How does a small helical protein grip a helical surface where greasy patches lie among acidic and polar side chains? It has to cover the nonpolar parts without burying charges that have no partner. Here the surface belongs to FliS, a flagellar secretion chaperone from Pseudomonadota, and the binder is a 69-residue minibinder with two helices.

Target sequence: MTGYQSYQGNQIEGAGPLGLILLTYDALYKSLGRAKLSIENSDYYSEAEHTGRALEAVIELTTSLNMDAGGEVARNLANLYSYMTTRLTENMCQQSTDGIDEVMQLVATLREGWESLNQNQQKKSVSQPSQPRSHSQLQTASLAYAA

Starting binder: SEIERLREKIAEKAEEIAELLSELMDIYMRESDDDDDDDAEEEAEEVQRRMNRAMEELKELKRELAEQL

Predicted structure:
Amino acid sequence: MTGYQSYQGNQIEGAGPLGLILLTYDALYKSLGRAKLSIENSDYYSEAEHTGRALEAVIELTTSLNMDAGGEVARNLANLYSYMTTRLTENMCQQSTDGIDEVMQLVATLREGWESLNQNQQKKSVSQPSQPRSHSQLQTASLAYAA
Amino acid sequence: SEIERLREKIAEKAEEIAELLSELMDIYMRESDDDDDDDAEEEAEEVQRRMNRAMEELKELKRELAEQL
Repeated sequence: MTGYQSYQGNQIEGAGPLGLILLTYDALYKSLGRAKLSIENSDYYSEAEHTGRALEAVIELTTSLNMDAGGEVARNLANLYSYMTTRLTENMCQQSTDGIDEVMQLVATLREGWESLNQNQQKKSVSQPSQPRSHSQLQTASLAYAA
Repeated sequence: SEIERLREKIAEKAEEIAELLSELMDIYMRESDDDDDDDAEEEAEEVQRRMNRAMEELKELKRELAEQL
């Protein structure tokens, strides 16, 4: 039942650039969840440890950006990642899950966008008609993490 | 009180971490040529080391606070 969106078998499965980004988003989301659970247990040492792991994931996402190829989209992503680091750092003083919840929502929203882009790139091999404005934005977004 | 003192130190360290993270993000968002990339990477590594140390100090302060609670 679960996992039907994953590909069957290992015939065409591979970790392309978007696949690696999605894995990093998943690791980020998990670290935030663990930090949240730590706060709920009043374990603020563990909360700081898991928040630190989340910050490392955000830094990795930022350093992986191709600012030249990705243009404005890459810069907008970098600004959003910078906001995440600021919000998470502020939250470490607050004994509250508010900052973590906010960043988790942003991460989930962004991950959904990357997953949709990943699926569209796979459909590109079936010669789908171009969508003028959406196609240009999707192409630019895919370049944000081009090698 | 000791609790208030520790909370103040935690806030100061978190602000230091935020400043270092902001500096690190600025370094990574710069557009640069090849030679500038090498200098920026070295600068980023120095900031990263300071940030990692500040994070370890923050965790230690939180452990000390837990002992007071």

All structures and outcomes here are computed, with changes in binding inferred from models of the complex and never measured.

At the outset, the binder's first helix lies along target residues including L55, I59, T62 and T89, while its second reaches target Y44, Y45, E47, A48 and M92. Every substitution is in the binder, and each variant is built on and compared with the incumbent, the best design so far.

Q: Is M51F likely to hurt the interaction with the target?

A: No, it is predicted to help greatly. In the second helix, the methionine rests against target I59, whereas the phenylalanine settles against target L55. A broad, rigid ring plausibly covers this aliphatic patch better than a flexible chain. The variant becomes the incumbent.

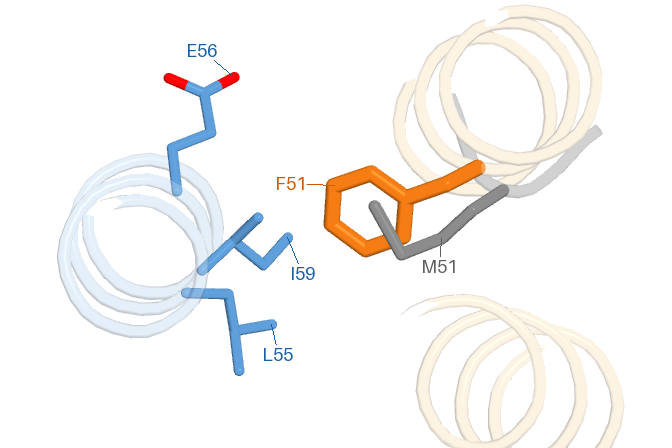
M51F beside target L55, E56 and I59, with the old side chain in gray, the new one in orange and target residues in blue. The close-ups each come from a single predicted structure, whose polar contacts are dashed; the discussion ignores those that don't recur across predictions.

Q: Would K59Y count as an affinity-maturing change?

A: No, predicted affinity erodes sharply. The lysine, also in the second helix, lies across target Y45, A48 and E49. Tyrosine keeps A48 and E49 but loses Y45, though binder F51 picks up target I59. The ring may fit this spot poorly. K59 stays.

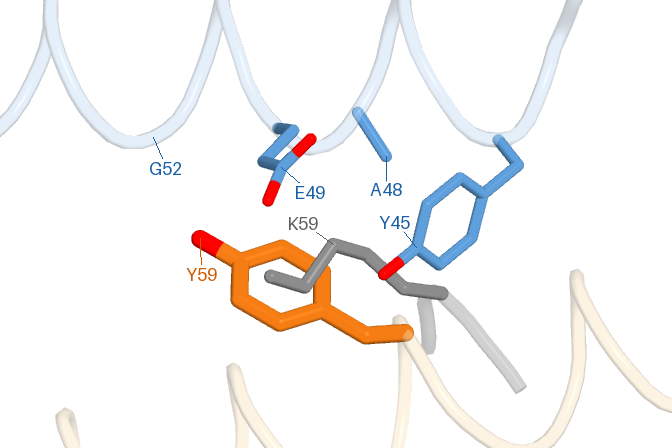
K59Y with target Y45, A48, E49 and G52.

Q: Relative to the incumbent, would E19D+A66G be expected to raise or lower binding?

A: Raise it, most likely. Position 19, in the first helix, makes no lasting target contact with either acid. Near the end of the second helix, glycine grazes target Y44 where alanine had no steady partner, and binder R63 loses a hydrogen bond to target Y45. These contacts do not explain the gain, and neither substitution can be credited alone. Both are carried forward.

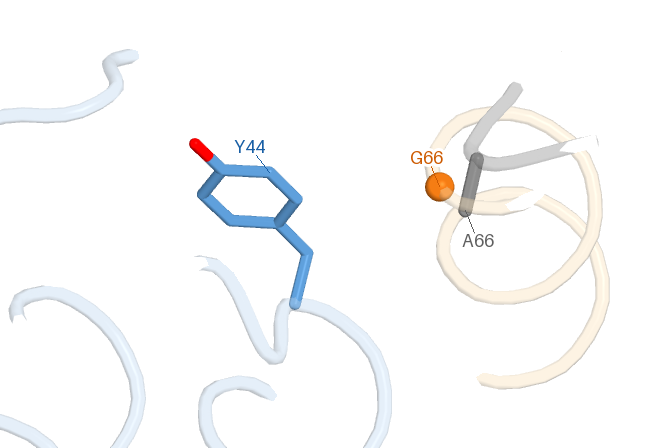
A66G next to target Y44.

Q: Is R63V likely to weaken the interaction?

A: Yes, the model has it weakening severely. Arginine and valine both lean on target Y45, and binder K59 even gains a salt bridge to target E49, so the contacts offer little explanation. Perhaps the long, positively charged arginine suits an aromatic ring with acidic neighbours, and valine is also a poorer helix former. R63 is retained.

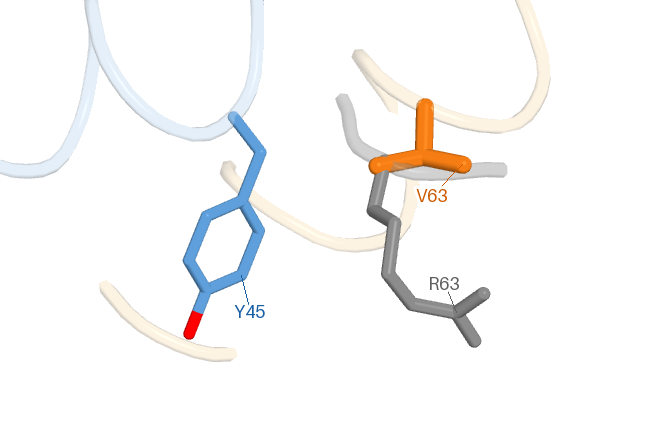
R63V against target Y45.

Q: Does L58N+R63E mature affinity?

A: No, the prediction is far worse, and the binder cannot be placed reliably. In the incumbent, L58 in the second helix nestles against target M92, and R63 against target Y45. Asparagine brings a polar amide to a greasy contact, while glutamate reverses a charge near target acids. Either could be responsible, and neither is kept.

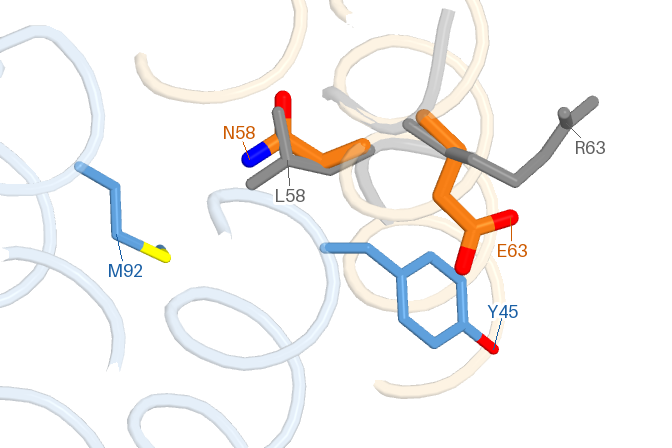
L58N+R63E laid onto the earlier design's pose, with target Y45 and M92.

Q: Which way should M25L+K59W move binding?

A: Down, and a long way, by prediction. Leucine in the first helix keeps methionine's contact with target T62 and adds target S82. Tryptophan spans target Y45, A48 and E49 as lysine does, and binder F51 gains target I59. The contacts do not account for the drop. The tyrosine result casts suspicion on a large ring at binder position 59, but M25L may contribute. The incumbent stands.

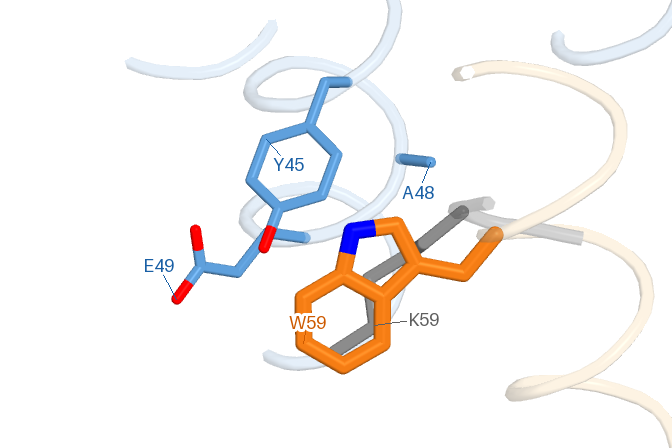
K59W with target Y45, A48 and E49.

Q: Could Q48V+K62I hurt the interaction?

A: Yes, it is expected to hurt badly, and no dependable docking emerges. Binder Q48 only brushes target I59. Binder K62, further along the second helix, lies against target Y44 and A48, forms a salt bridge with E47 and donates a hydrogen bond to the backbone of M92. Isoleucine can make neither polar bond, which makes it the likelier cause, though the pair is not separated. Both are discarded.

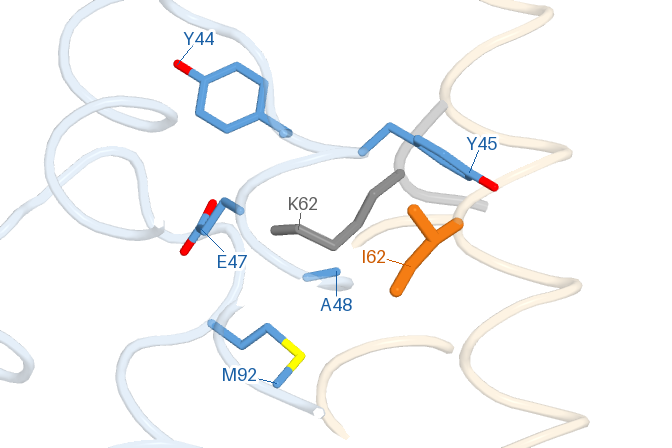
K62I among target Y44, Y45, E47, A48 and M92.

Q: Would A11M+R63Q+G66A+L69Y be considered affinity-maturing?

A: No, computed affinity declines. Binder position 11, in the first helix, skims target C93 before and after. Glutamine makes only glancing contact with target Y45, where arginine sat firmly, and the new residues at 66 and in the tail at 69 give up light touches on target Y44. Although binder K62 gains target M92, a looser hold on these tyrosines may explain the decline. The set is dropped.

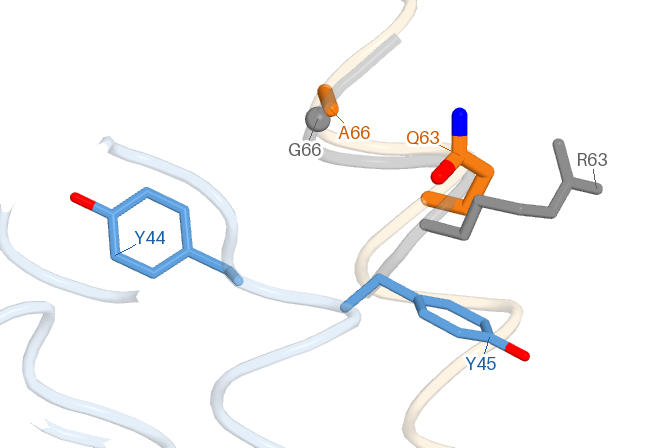
R63Q+G66A near target Y44 and Y45.

Q: Would M55W+L58F be expected to raise or lower binding?

A: Lower it steeply, most likely. Binder M55 and L58, a helical turn apart, both press on target M92. In the variant the binder docks differently, with tryptophan on target N79 and L80 and phenylalanine on target Y83. The rings presumably cannot be accommodated together in the original arrangement. The incumbent is unchanged.

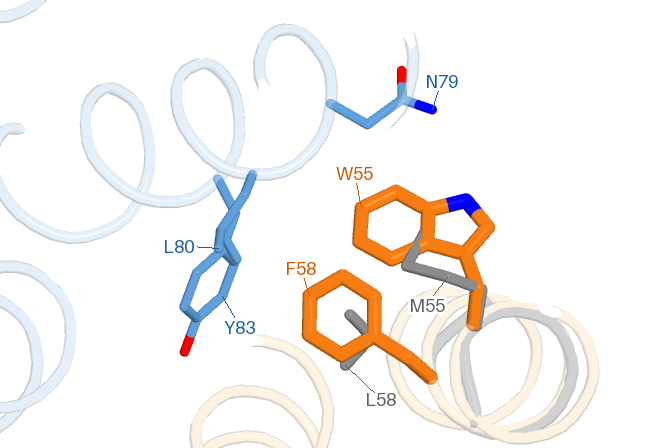
M55W+L58F with target N79, L80 and Y83, the old binder laid onto the new pose.

Q: Is L58F by itself likely to do harm?

A: Yes, great harm is predicted, with the binder's position left uncertain. Phenylalanine is hydrophobic like the leucine that meets target M92, so greasiness is evidently not enough. Size and shape probably matter too. L58 remains.

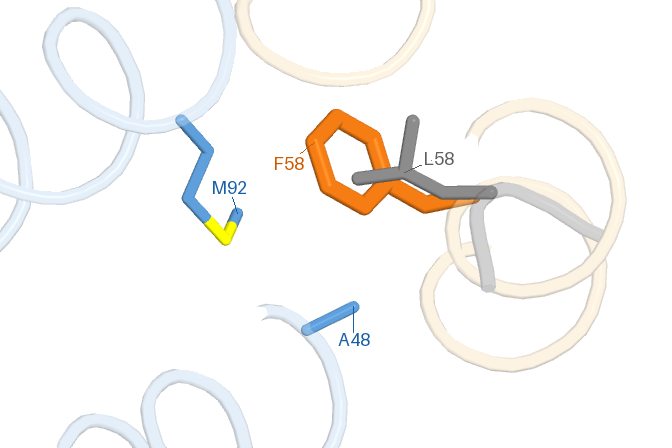
L58F beside target A48 and M92.

Q: Does M55Q qualify as affinity maturation?

A: No, modelled affinity falls heavily, and no binding mode is convincing. Glutamine is about as long as methionine, but it offers an amide where a nonpolar thioether lay against target M92. The cost of shedding water from that amide is a plausible cause. M55 is kept.

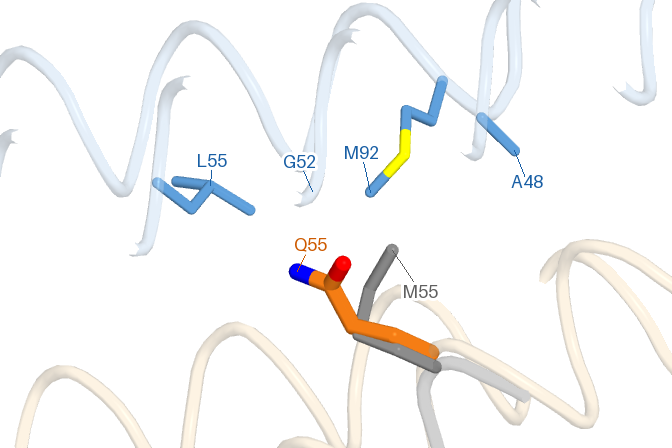
M55Q laid onto the earlier design's pose, with target A48, G52, L55 and M92.

Q: Compared with the incumbent, should K62I+R63W bind more or less tightly?

A: Much less tightly, according to the prediction, which finds no trustworthy placement. Isoleucine removes the amine that bonds to target E47 and the M92 backbone, and tryptophan replaces the arginine on target Y45. Both variants containing K62I fare this way, which points to the lysine, although each carries another change. Neither substitution is adopted.

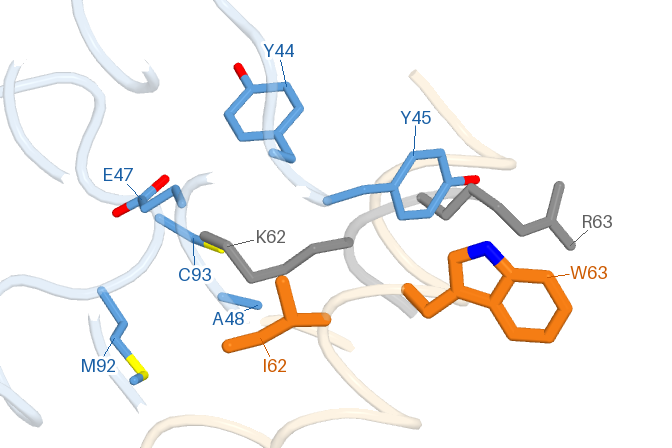
K62I+R63W among target Y44, Y45, E47, A48, M92 and C93.

Q: Is M55K likely to damage the interaction?

A: Yes, the predicted damage is large. The lysine abandons methionine's partner, target M92, to lie by target G52 and form a salt bridge with target E56, while binder F51 gains target I59. An exposed ion pair apparently does not repay the lost nonpolar packing. Methionine stays.

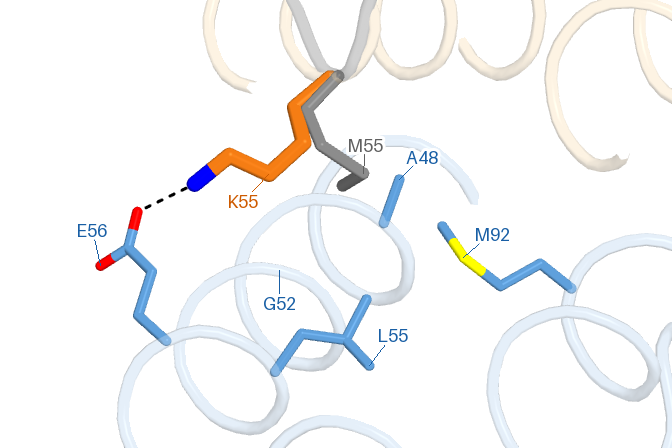
M55K with target A48, G52, L55, E56 and M92.

Q: Would I3V+Y28L+N52R+K59I count as affinity-maturing?

A: Yes, predicted affinity improves. Binder position 3 stays clear of the target. Leucine at 28, in the first helix, keeps tyrosine's contact with target T63 and adds T62. In the second helix, N52 hardly reaches target E56, whereas arginine lies against it and forms a salt bridge. Isoleucine preserves lysine's contacts with target Y45, A48 and E49, so a charge at binder position 59 appears dispensable.

Binder Q48 also gains a hydrogen bond to target E56, and F51 extends onto target E56 and I59. The cluster around that acid is an appealing explanation, but no substitution is isolated. All four enter the incumbent.

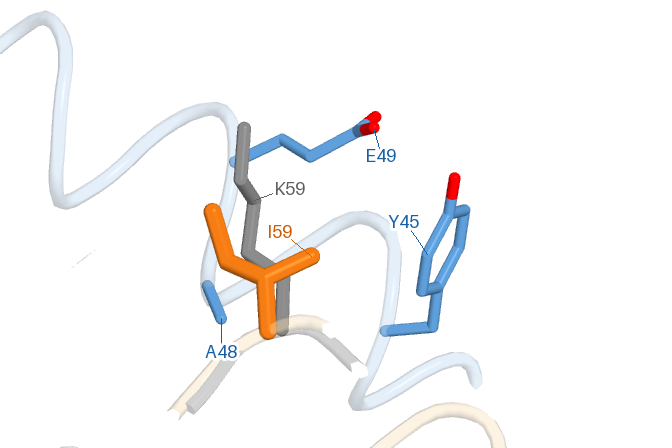
K59I against target Y45, A48 and E49.

Q: Would L21P+L24M be expected to strengthen or weaken binding?

A: Weaken it greatly, most likely. Binder L21 meets target L55, I59 and T85, while proline keeps only T85 and adds S82. Position 24 moves from target I59 to T63. Binder M25 trades target I59 and T62 for A78 and N79, L28 loses target T63, and M29 gains target M67. The first helix seems to slide, perhaps because proline disrupts its backbone hydrogen bonding. Both leucines are retained.

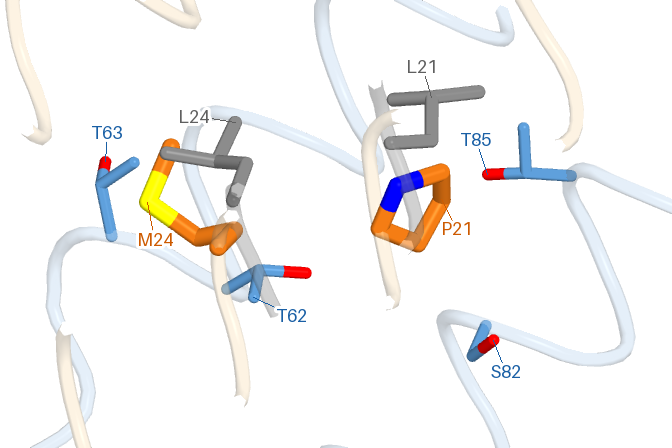
L21P+L24M with target T62, T63, S82 and T85, the old binder laid onto the new pose.

Q: Is L21F+L28I+S32K+R63I likely to hurt?

A: Yes, the forecast is much poorer, and the docking is unreliable. Phenylalanine adds bulk where binder L21 meets target L55, I59 and T85. Beta-branched isoleucines replace L28 on target T62 and T63 and R63 on target Y45, while lysine replaces a loop serine that just reaches target D68. The blame cannot be apportioned, and none is kept.

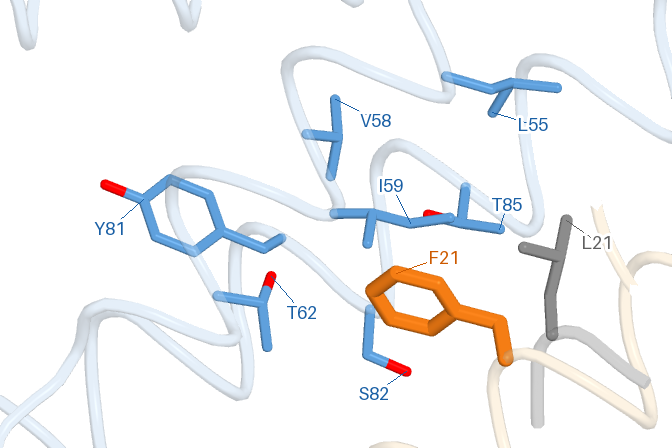
L21F among target L55, V58, I59, T62, Y81, S82 and T85.

Q: Does L21I+M29N+R52F+M55E mature affinity?

A: No, expected affinity drops markedly, without a credible arrangement of the complex. The variant reshapes binder L21, makes the contact with target A78 polar, removes the salt bridge to target E56 and puts an acid where M55 meets target M92. That last change echoes the glutamine and lysine results, but any of the four may contribute. The incumbent holds.

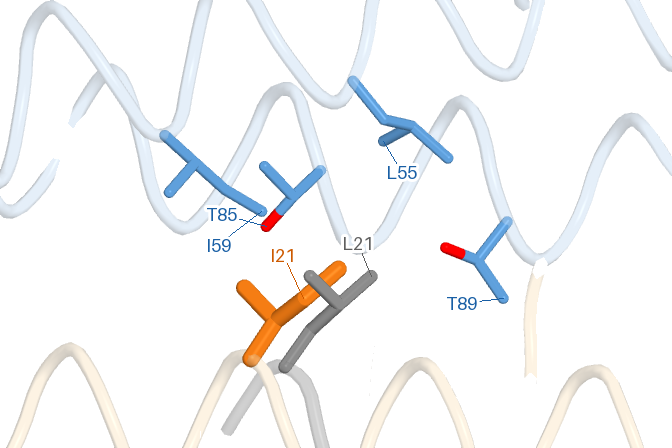
L21I with target L55, I59, T85 and T89.

Q: Relative to the incumbent, should F51L raise or lower binding?

A: Lower it substantially, the model suggests. Phenylalanine covers target L55, E56 and I59, but leucine only grazes I59. Nearby, binder Q48 loses its hydrogen bond to target E56, R52 stops packing against that residue, and M25 loses target I59. The ring seems to fill space and support its neighbours in a way a smaller side chain cannot. F51 stays.

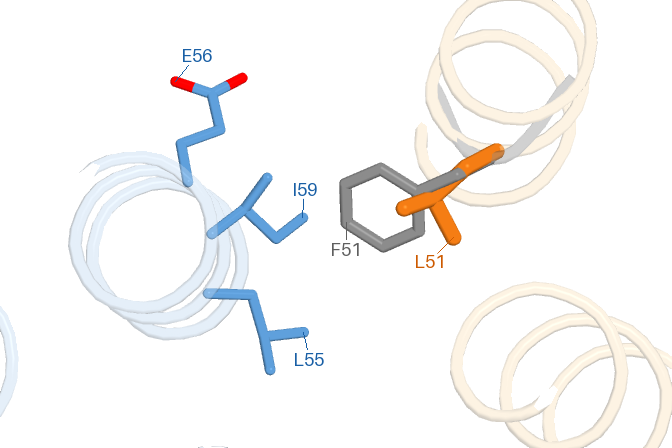
F51L beside target L55, E56 and I59.

Q: Is Q48E+F51L+L58K+K62Y likely to impair the interaction?

A: Yes, it is predicted to impair it severely, leaving the binder's placement in doubt. Glutamate puts a like charge where Q48 bonds to target E56, leucine removes the ring from target L55 and I59, lysine brings charge to target M92, and tyrosine forfeits the salt bridge with target E47. F51L is costly alone, but the others' shares are unknown. The variant is set aside.

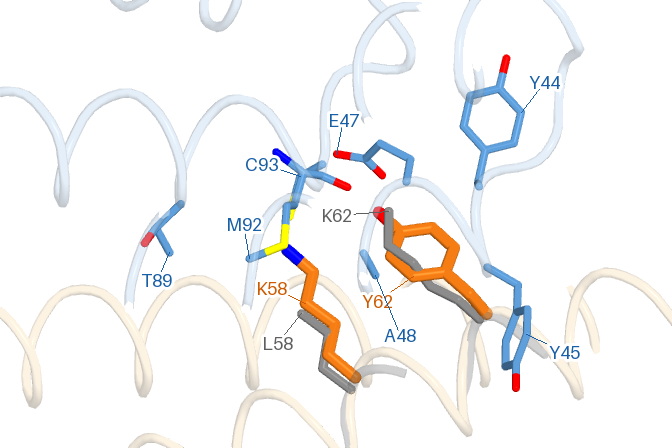
L58K+K62Y laid onto the earlier design's pose, with target Y44, Y45, E47, A48, T89, M92 and C93.

The best design overall carries I3V+E19D+Y28L+M51F+N52R+K59I+A66G. It is predicted to bind far better than the start, with a confidently modelled interface.

Final binder: SEVERLREKIAEKAEEIADLLSELMDILMRESDDDDDDDAEEEAEEVQRRFRRAMEELIELKRELGEQL

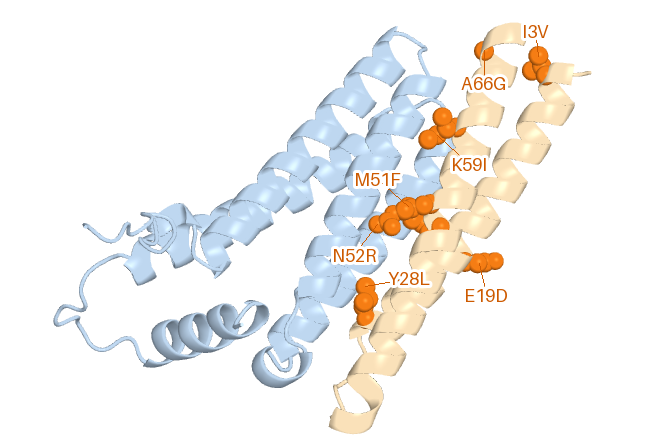
The final complex, with the target in pale blue, the binder in pale orange and side chains that differ from the start as orange spheres.

The predictions favor a binder with closely fitted nonpolar side chains over target L55, I59 and M92. The best-supported choices are phenylalanine at binder position 51, methionine at 55 and leucine at 58. In the first helix, binder I17, L21, L24, M25, L28 and M29 continue this nonpolar face across the target's aliphatic and threonine residues, though none is tested alone.

Around that core, the models favor positive charges and hydrogen-bond donors: binder K62 for target E47 and the M92 backbone, binder R52 and Q48 for target E56, and binder R63 on target Y45. Of these, only R63 is probed by a single substitution. Binder position 59 accepts lysine or isoleucine over target Y45, A48 and E49.

They disfavor polar or charged residues facing target M92, aromatic rings at binder positions 55, 58 and 59, a smaller residue at 51, replacement of K62 or R63, and probably proline within the first helix. The evidence is firmest where a substitution stands alone.